# Shaping a minibinder against a bacterial mRNA interferase

The target is a bacterial mRNA interferase: MPLEISKFSIFIADLGETLGTEPGKIRPVVVIQTDLLNDAHPSTIVCPLTTNILPKGQPIRVRVSPSRSSGLRQDSEVMVDQIRTIDNRRFLRRIGRLTRGQKERLARAVHLLVCE

The starting minibinder: GEEELAEQAYRALRRLVEFDLPEEQQNDIFDAYQYFQDGDFEKAIELAKKVIEEVEDEEAKALLEELLKLYEEYKAAAERRAAQ

Backbone model:
Amino acid sequence: MPLEISKFSIFIADLGETLGTEPGKIRPVVVIQTDLLNDAHPSTIVCPLTTNILPKGQPIRVRVSPSRSSGLRQDSEVMVDQIRTIDNRRFLRRIGRLTRGQKERLARAVHLLVCE
Amino acid sequence: GEEELAEQAYRALRRLVEFDLPEEQQNDIFDAYQYFQDGDFEKAIELAKKVIEEVEDEEAKALLEELLKLYEEYKAAAERRAAQ
Repeated sequence: MPLEISKFSIFIADLGETLGTEPGKIRPVVVIQTDLLNDAHPSTIVCPLTTNILPKGQPIRVRVSPSRSSGLRQDSEVMVDQIRTIDNRRFLRRIGRLTRGQKERLARAVHLLVCE
Repeated sequence: GEEELAEQAYRALRRLVEFDLPEEQQNDIFDAYQYFQDGDFEKAIELAKKVIEEVEDEEAKALLEELLKLYEEYKAAAERRAAQ
């Protein structure tokens, strides 16, 4: 059954085998790919989430608290430095999406990491 | 070793995904696995035990019991390594 993939939505995804320090296996991810490409591309750019909260002030991490909107039940951080493209077949289940403030912080973090 | 236990847990979870379990049970299963991946073994074990009591499908329950055993074994192995 096809999942509707949209920017800033949060999914459970199978990231596959781990290699070195890369987060893998099954975990939440947030879609950062533009909706101009979603539905048309067989792959999607995402950032994985972790419950290992880093010390305050980390620009490569965006905090996402548990909420009905995010679908997360654990305090989590988006690992912007672990940005990657995954095949759309790796998405298992949609669980929510980011709030407006979280979207803005994530967009700034991605810009800083990959554009500056 | 610990790496083999983690791989077995991943495979068991991949099989569980194929079951059409109630949404709350699916949520608990994924939460337990995330706790396990992030090193919070006590929460992973506690949540796995809760879900095992709720799941009605016998094959899915057997897979959850396998996951619980793997979480417990991994925790014990990690504790032994830390004590060295």

Every structure and outcome here is a prediction, with no binding measurement behind it.

## The second helix and its neighbours

Q: What does Y33F + Q34E do to the starting design, our first reference?

A: The predicted effect is strongly negative. The binder's Tyr33 rests against target Lys25 and Ile26, while its Gln34 touches Pro28 and Thr51 and hydrogen-bonds to Gln74. Removing a hydroxyl and adding a charge leaves no reliable docking, and either could be responsible.

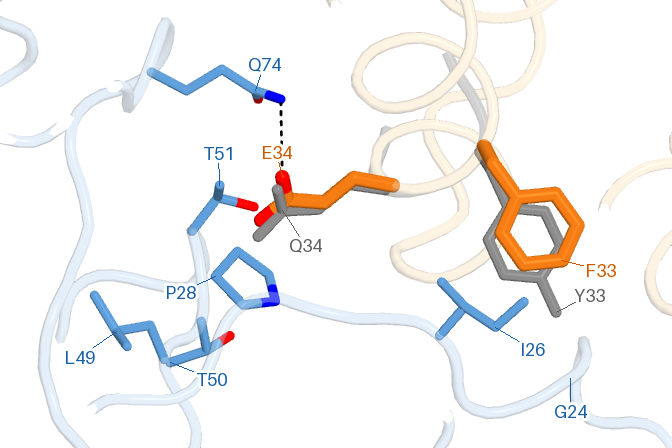
Y33F + Q34E near target Ile26, Pro28, Thr51 and Gln74, with old side chains gray, new ones orange and target residues blue. Dashes in these pictures mark polar contacts in a single prediction; the description keeps to bonds found in a majority of the models.

Q: How does Y10W + F30I + D31N fare?

A: It ranks far lower. In the reference, binder Tyr10 hydrogen-bonds to target Asp14, Phe30 covers target Ile12, Ile26 and Arg93, and Asp31 forms a salt bridge with target Arg73. With all three altered, the placement becomes uncertain.

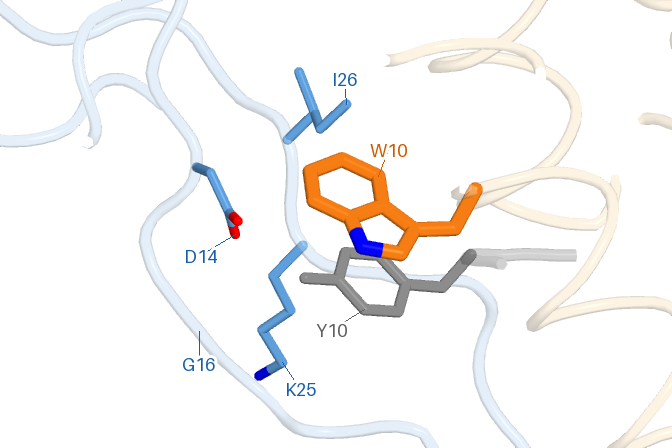
Y10W beside target Asp14, Lys25 and Ile26.

Q: What about Q34D alone?

A: It is expected to hurt, and no dependable complex emerges. Aspartate is shorter than glutamine and charged, probably a poor match for the nonpolar ring of target Pro28.

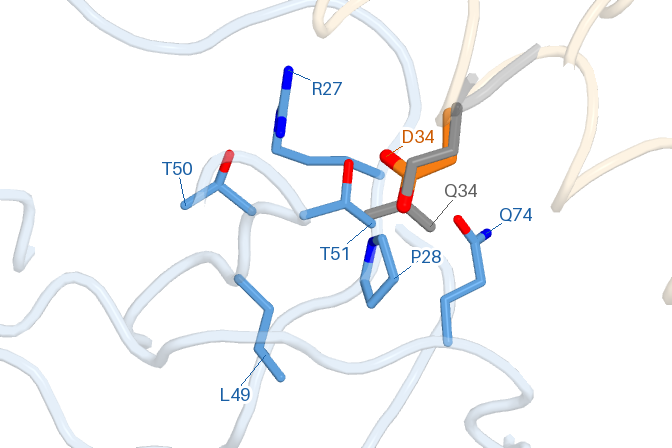
Q34D among target Pro28, Thr51 and Gln74.

Q: And Y33L?

A: This ranks lower, with the binding position unresolved. Leucine is hydrophobic, but may lack the reach and flat face that tyrosine offers target Lys25 and Ile26.

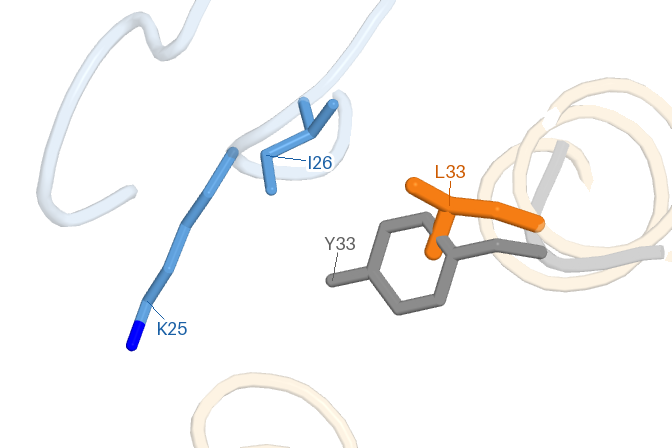
Y33L next to target Lys25 and Ile26.

Q: What happens with N27H + D31F + Q34L?

A: The predicted effect is positive, and this becomes the reference. Binder His27 stays against target Arg73, trading asparagine's hydrogen bonds for one to the Gly71 backbone. Phe31 gives up the Arg73 salt bridge to lie across target Pro28, Thr51, Leu72 and Gln74. Leu34 loses the Gln74 hydrogen bond but nestles against target Arg27, Pro28 and Thr51. Burying more nonpolar surface plausibly helps, though no substitution earns the credit alone.

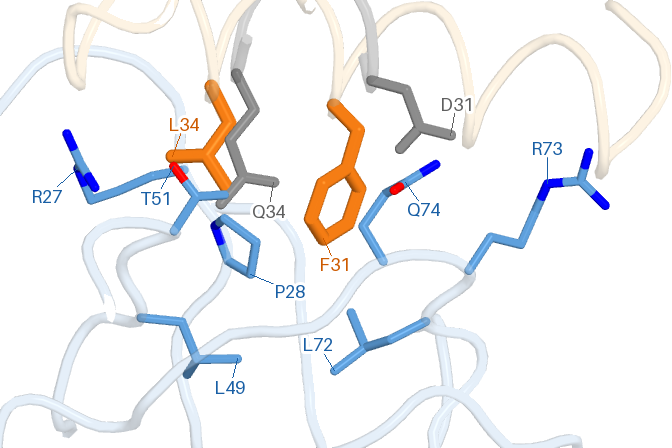
D31F and Q34L facing target Pro28, Thr51, Leu72 and Gln74.

## The first helix and target Asp14, Lys25 and Ile26

Q: Where does Y10H + L13K + E24T land?

A: Far lower in the ranking, without a credible docking. Binder Glu24 only grazes target Arg73, so the likelier trouble is in the first helix, where Tyr10 and Leu13 both shield target Ile26 and both become more polar.

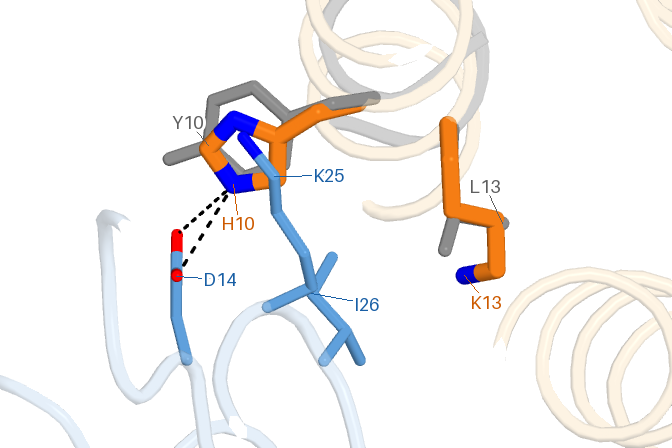
Y10H and L13K near target Asp14, Lys25 and Ile26.

Q: How about Y10W + D28E + Q37V?

A: It is expected to hurt badly, and the binder finds no clear position. Three polar links are at stake: binder Tyr10 to target Asp14, Asp28 to target Arg73, and Gln37 to the target's Ile26 backbone. Glutamate keeps the charge, but valine's side chain cannot hydrogen-bond.

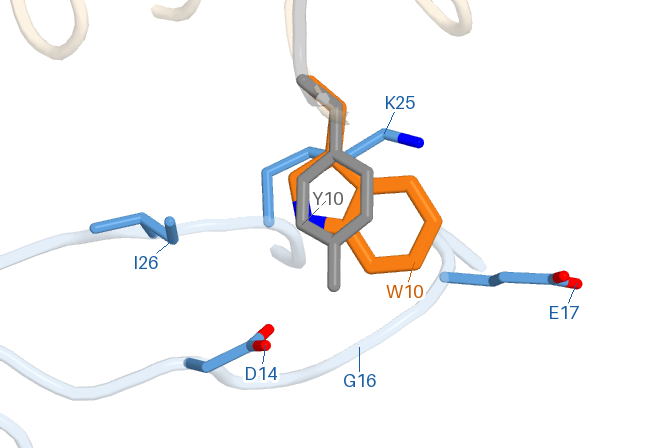
Y10W with target Asp14, Glu17, Lys25 and Ile26.

Q: What does E7Q do?

A: Its predicted effect is negative. Binder Glu7 forms a salt bridge with target Lys25 while sitting near the like-charged Glu17. Neutral Gln7 makes no lasting contact, and binder Phe31 slips off target Thr51 and Gln74. The attraction apparently outweighs the repulsion.

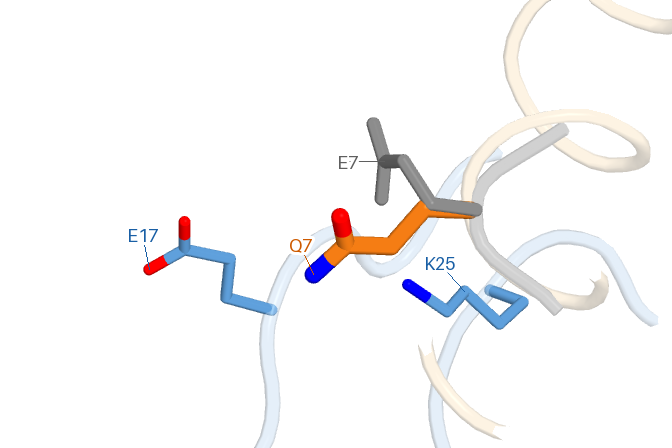
E7Q near target Glu17 and Lys25.

Q: How does Y10N + F31M compare?

A: It ranks lower. Binder Asn10 just brushes target Ile26, losing tyrosine's hold on Asp14 and Lys25. Met31 leans on target Arg73 instead of the broad patch phenylalanine covers. Binder Arg14 and Phe30 also leave Ile26, suggesting a looser fit.

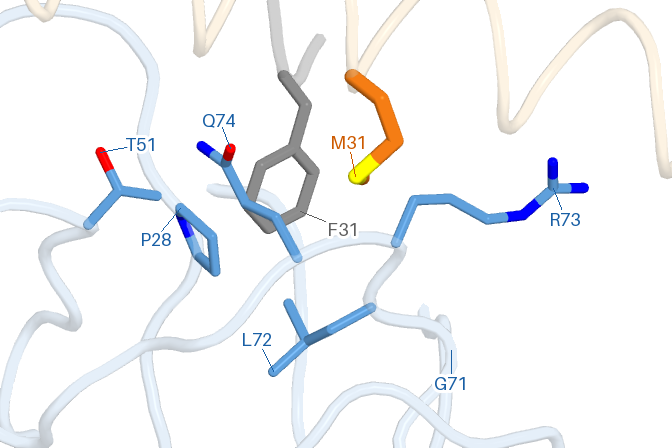
F31M among target Pro28, Thr51, Leu72, Arg73 and Gln74.

Q: What about L13K by itself?

A: The predicted effect is strongly negative, with no trustworthy complex. Binder Leu13 sits against target Ile26, where a charged amine would probably be costly to bury. This substitution could suffice to explain the result for Y10H + L13K + E24T.

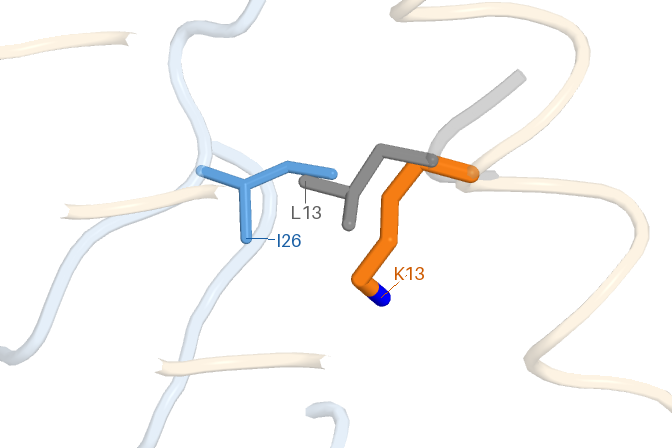
L13K beside target Ile26.

Q: What comes of Y10R + F30L?

A: It ranks far higher and becomes the reference. Binder Arg10 replaces tyrosine's hydrogen bond and packing with a salt bridge to target Asp14. The smaller Leu30 keeps target Ile12 and Arg93 but releases Ile26. The whole binder shifts, bringing its Arg14 onto target Leu92 and its Phe31 onto Arg73 and Ile95. Charge pairing and the new seating may both contribute.

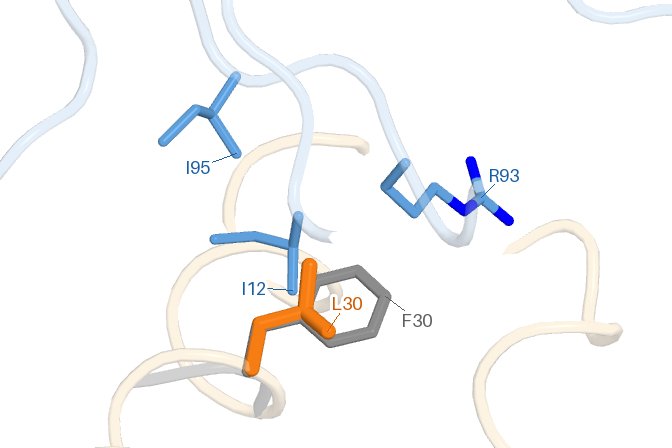
F30L near target Ile12, Arg93 and Ile95, with the old binder overlaid on the new pose.

Q: And R10M + L13H + Q26M?

A: This is expected to hurt greatly. Binder Met10 and His13 both settle on target Ile26, and Met26 touches target Arg93 as glutamine does. However, position 10's salt bridge to Asp14 disappears and the binder moves, pulling its Leu30 off Arg93 and its Phe31 off Arg73. The extra packing on Ile26 seems a poor exchange.

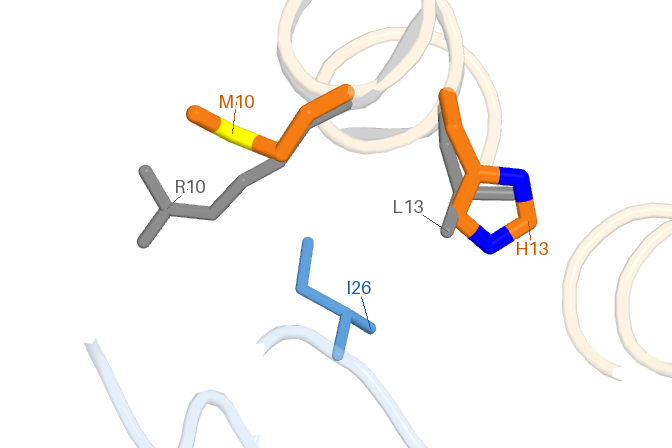
R10M and L13H at target Ile26, with the old binder overlaid on the new pose.

## Along the second helix, from target Lys25 to Arg93

Q: What does Q37I do?

A: The design ranks lower. Binder Ile37 still touches target Lys25, but cannot reproduce glutamine's hydrogen bond to the Ile26 backbone. A new bond from binder Asp38 to target Gln74 apparently does not compensate.

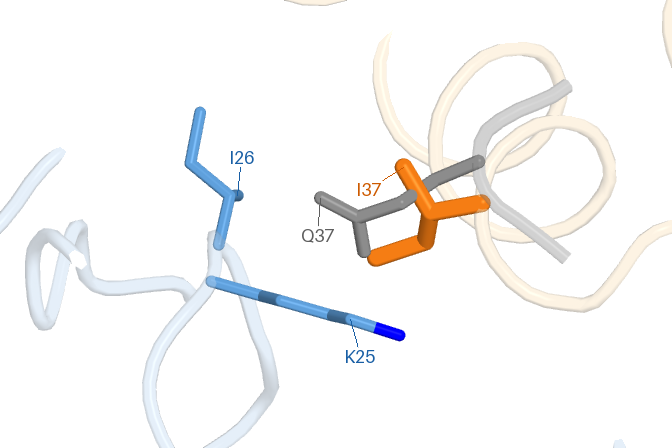
Q37I beside target Lys25 and Ile26.

Q: How does D28Y + L30V fare?

A: The predicted effect is large and negative. Binder Tyr28 hardly reaches target Arg73, aspartate's salt-bridge partner, and the shorter Val30 keeps target Ile12 but loses Arg93. Binder His27 also drops its Arg73 hydrogen bond and Ile95 contact, so the disruption seems to spread.

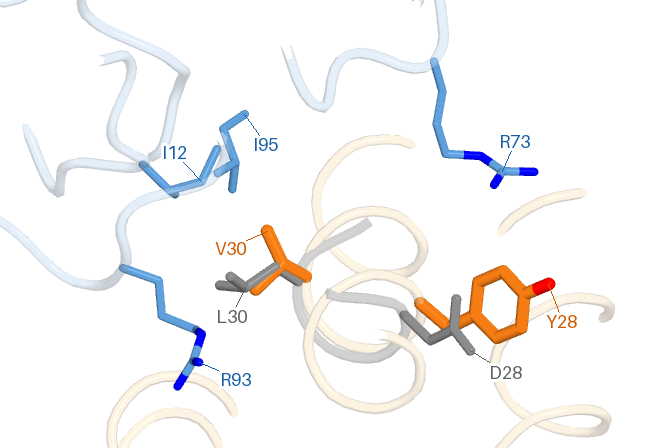
D28Y and L30V near target Ile12, Arg73, Arg93 and Ile95.

Q: What about D38Q?

A: It is expected to help, and is carried forward as the reference. In the shifted pose, binder Asp38 only skims target Gln74. Glutamine, one carbon longer, hydrogen-bonds to it, so reach is a likely reason. Binder Arg14 also swaps its Leu92 contact for a hydrogen bond to the target's Arg89 backbone.

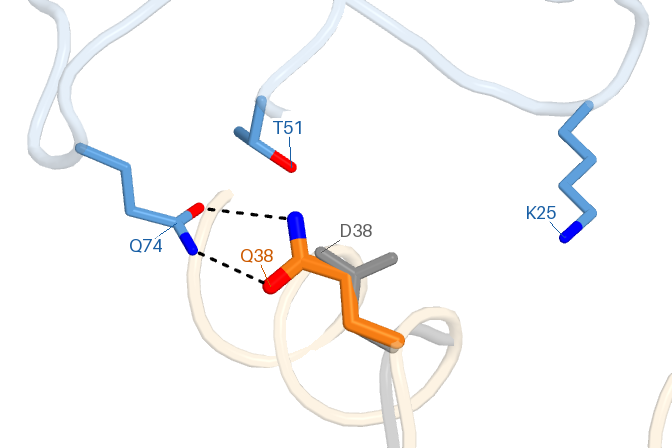
D38Q near target Lys25, Thr51 and Gln74.

Q: What follows from F31D + Q37I + D57S?

A: It ranks far lower, with no convincing docking. Binder Asp57, in a loop, has no persistent target contact, and Q37I is already unfavorable alone. F31D probably adds to the cost by removing the ring that covers target Leu72, Arg73 and Ile95.

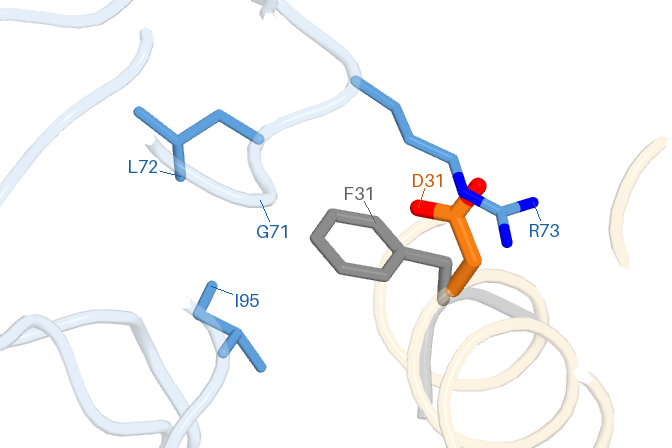
F31D near target Leu72, Arg73 and Ile95, with the variant overlaid on the earlier pose.

Q: And Q37S?

A: This is expected to hurt. Binder Ser37 touches target Pro23, losing both Lys25 and the Ile26 backbone bond. Taken with Q37I, this suggests the position needs length as well as polarity.

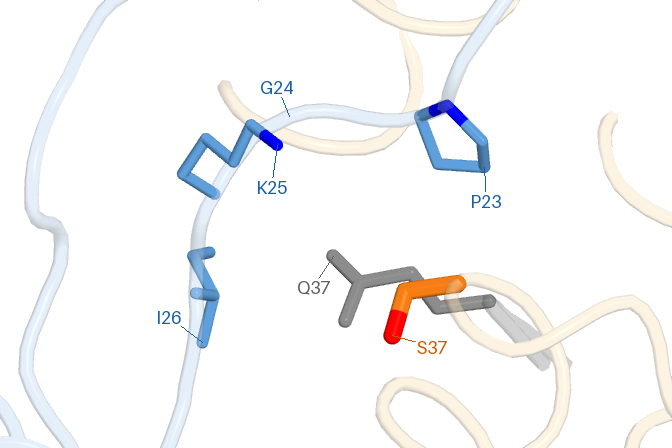
Q37S near target Pro23, Lys25 and Ile26.

Q: How does V17W + Q26Y + Q38M do?

A: Its predicted effect is sharply negative, leaving the complex undefined. Binder Val17 touches target Leu92 and makes a backbone hydrogen bond with Arg93, which binder Gln26 also contacts. Two bulky rings may crowd this spot, while Met38 forfeits glutamine's bond to target Gln74.

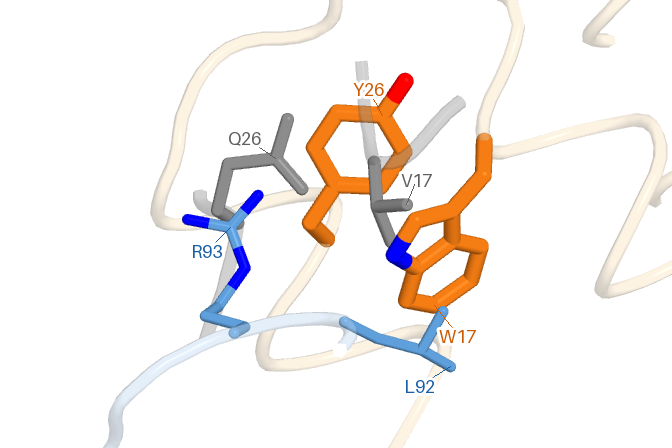
V17W and Q26Y at target Leu92 and Arg93.

Q: What about H27D + L30F + Q38E?

A: It ranks far lower. Binder Asp27 gains a salt bridge with target Arg93 but abandons histidine's contacts with Gly71, Arg73 and Ile95. Phe30 adds target Leu92, which binder Val17 loses, and Glu38 bonds to target Thr51 instead of Gln74. The new contacts appear to be worth less than those they displace.

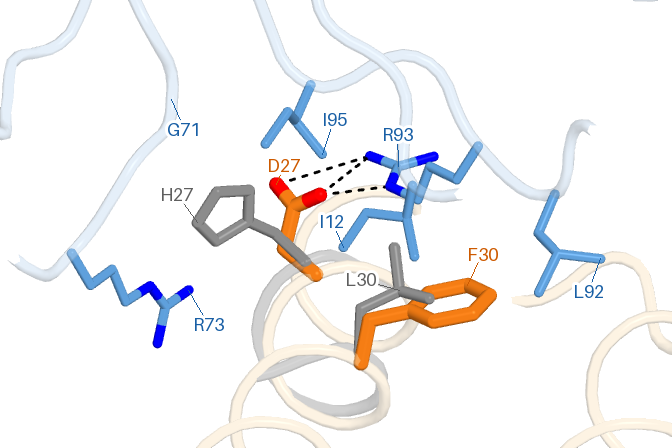
H27D and L30F among target Ile12, Gly71, Arg73, Leu92, Arg93 and Ile95.

## The whole interface

The best design carries Y10R + N27H + F30L + D31F + Q34L + D38Q and ranks far higher than the start, with a confidently predicted interface: GEEELAEQARRALRRLVEFDLPEEQQHDILFAYLYFQQGDFEKAIELAKKVIEEVEDEEAKALLEELLKLYEEYKAAAERRAAQ

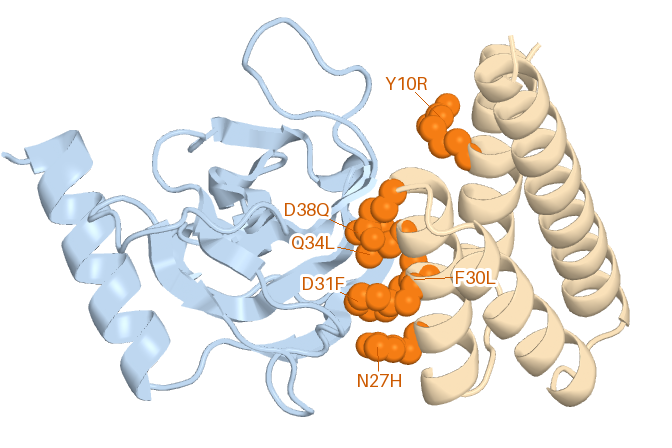
The final complex, with the target pale blue, the binder pale orange and side chains that differ from the start as orange spheres.

The predictions favor a hydrophobic center. Binder Leu13, Tyr33 and Leu34 cover target Ile26, Leu30 meets Ile12 and Arg93, and the ring of Phe31 spans Leu72, Arg73 and Ile95. Binder Val17 adds a compact contact with target Leu92.

Around that center, they favor polar side chains with the right charge and reach. Binder Arg10 and Arg14 pair with target Asp14, while Asp28 and His27 hold target Arg73. Glutamines at binder positions 37 and 38 reach the target's Ile26 backbone and Gln74.

Single substitutions give the clearest warnings, each for the pose it is tried in: avoid lysine at binder position 13, leucine at 33, aspartate at 34, isoleucine or serine at 37, and glutamine in place of Glu7 while it pairs with target Lys25. Bulky rings at 17 and 26, tyrosine at 28 and valine at 30 are suspect too, though they appear only in combinations.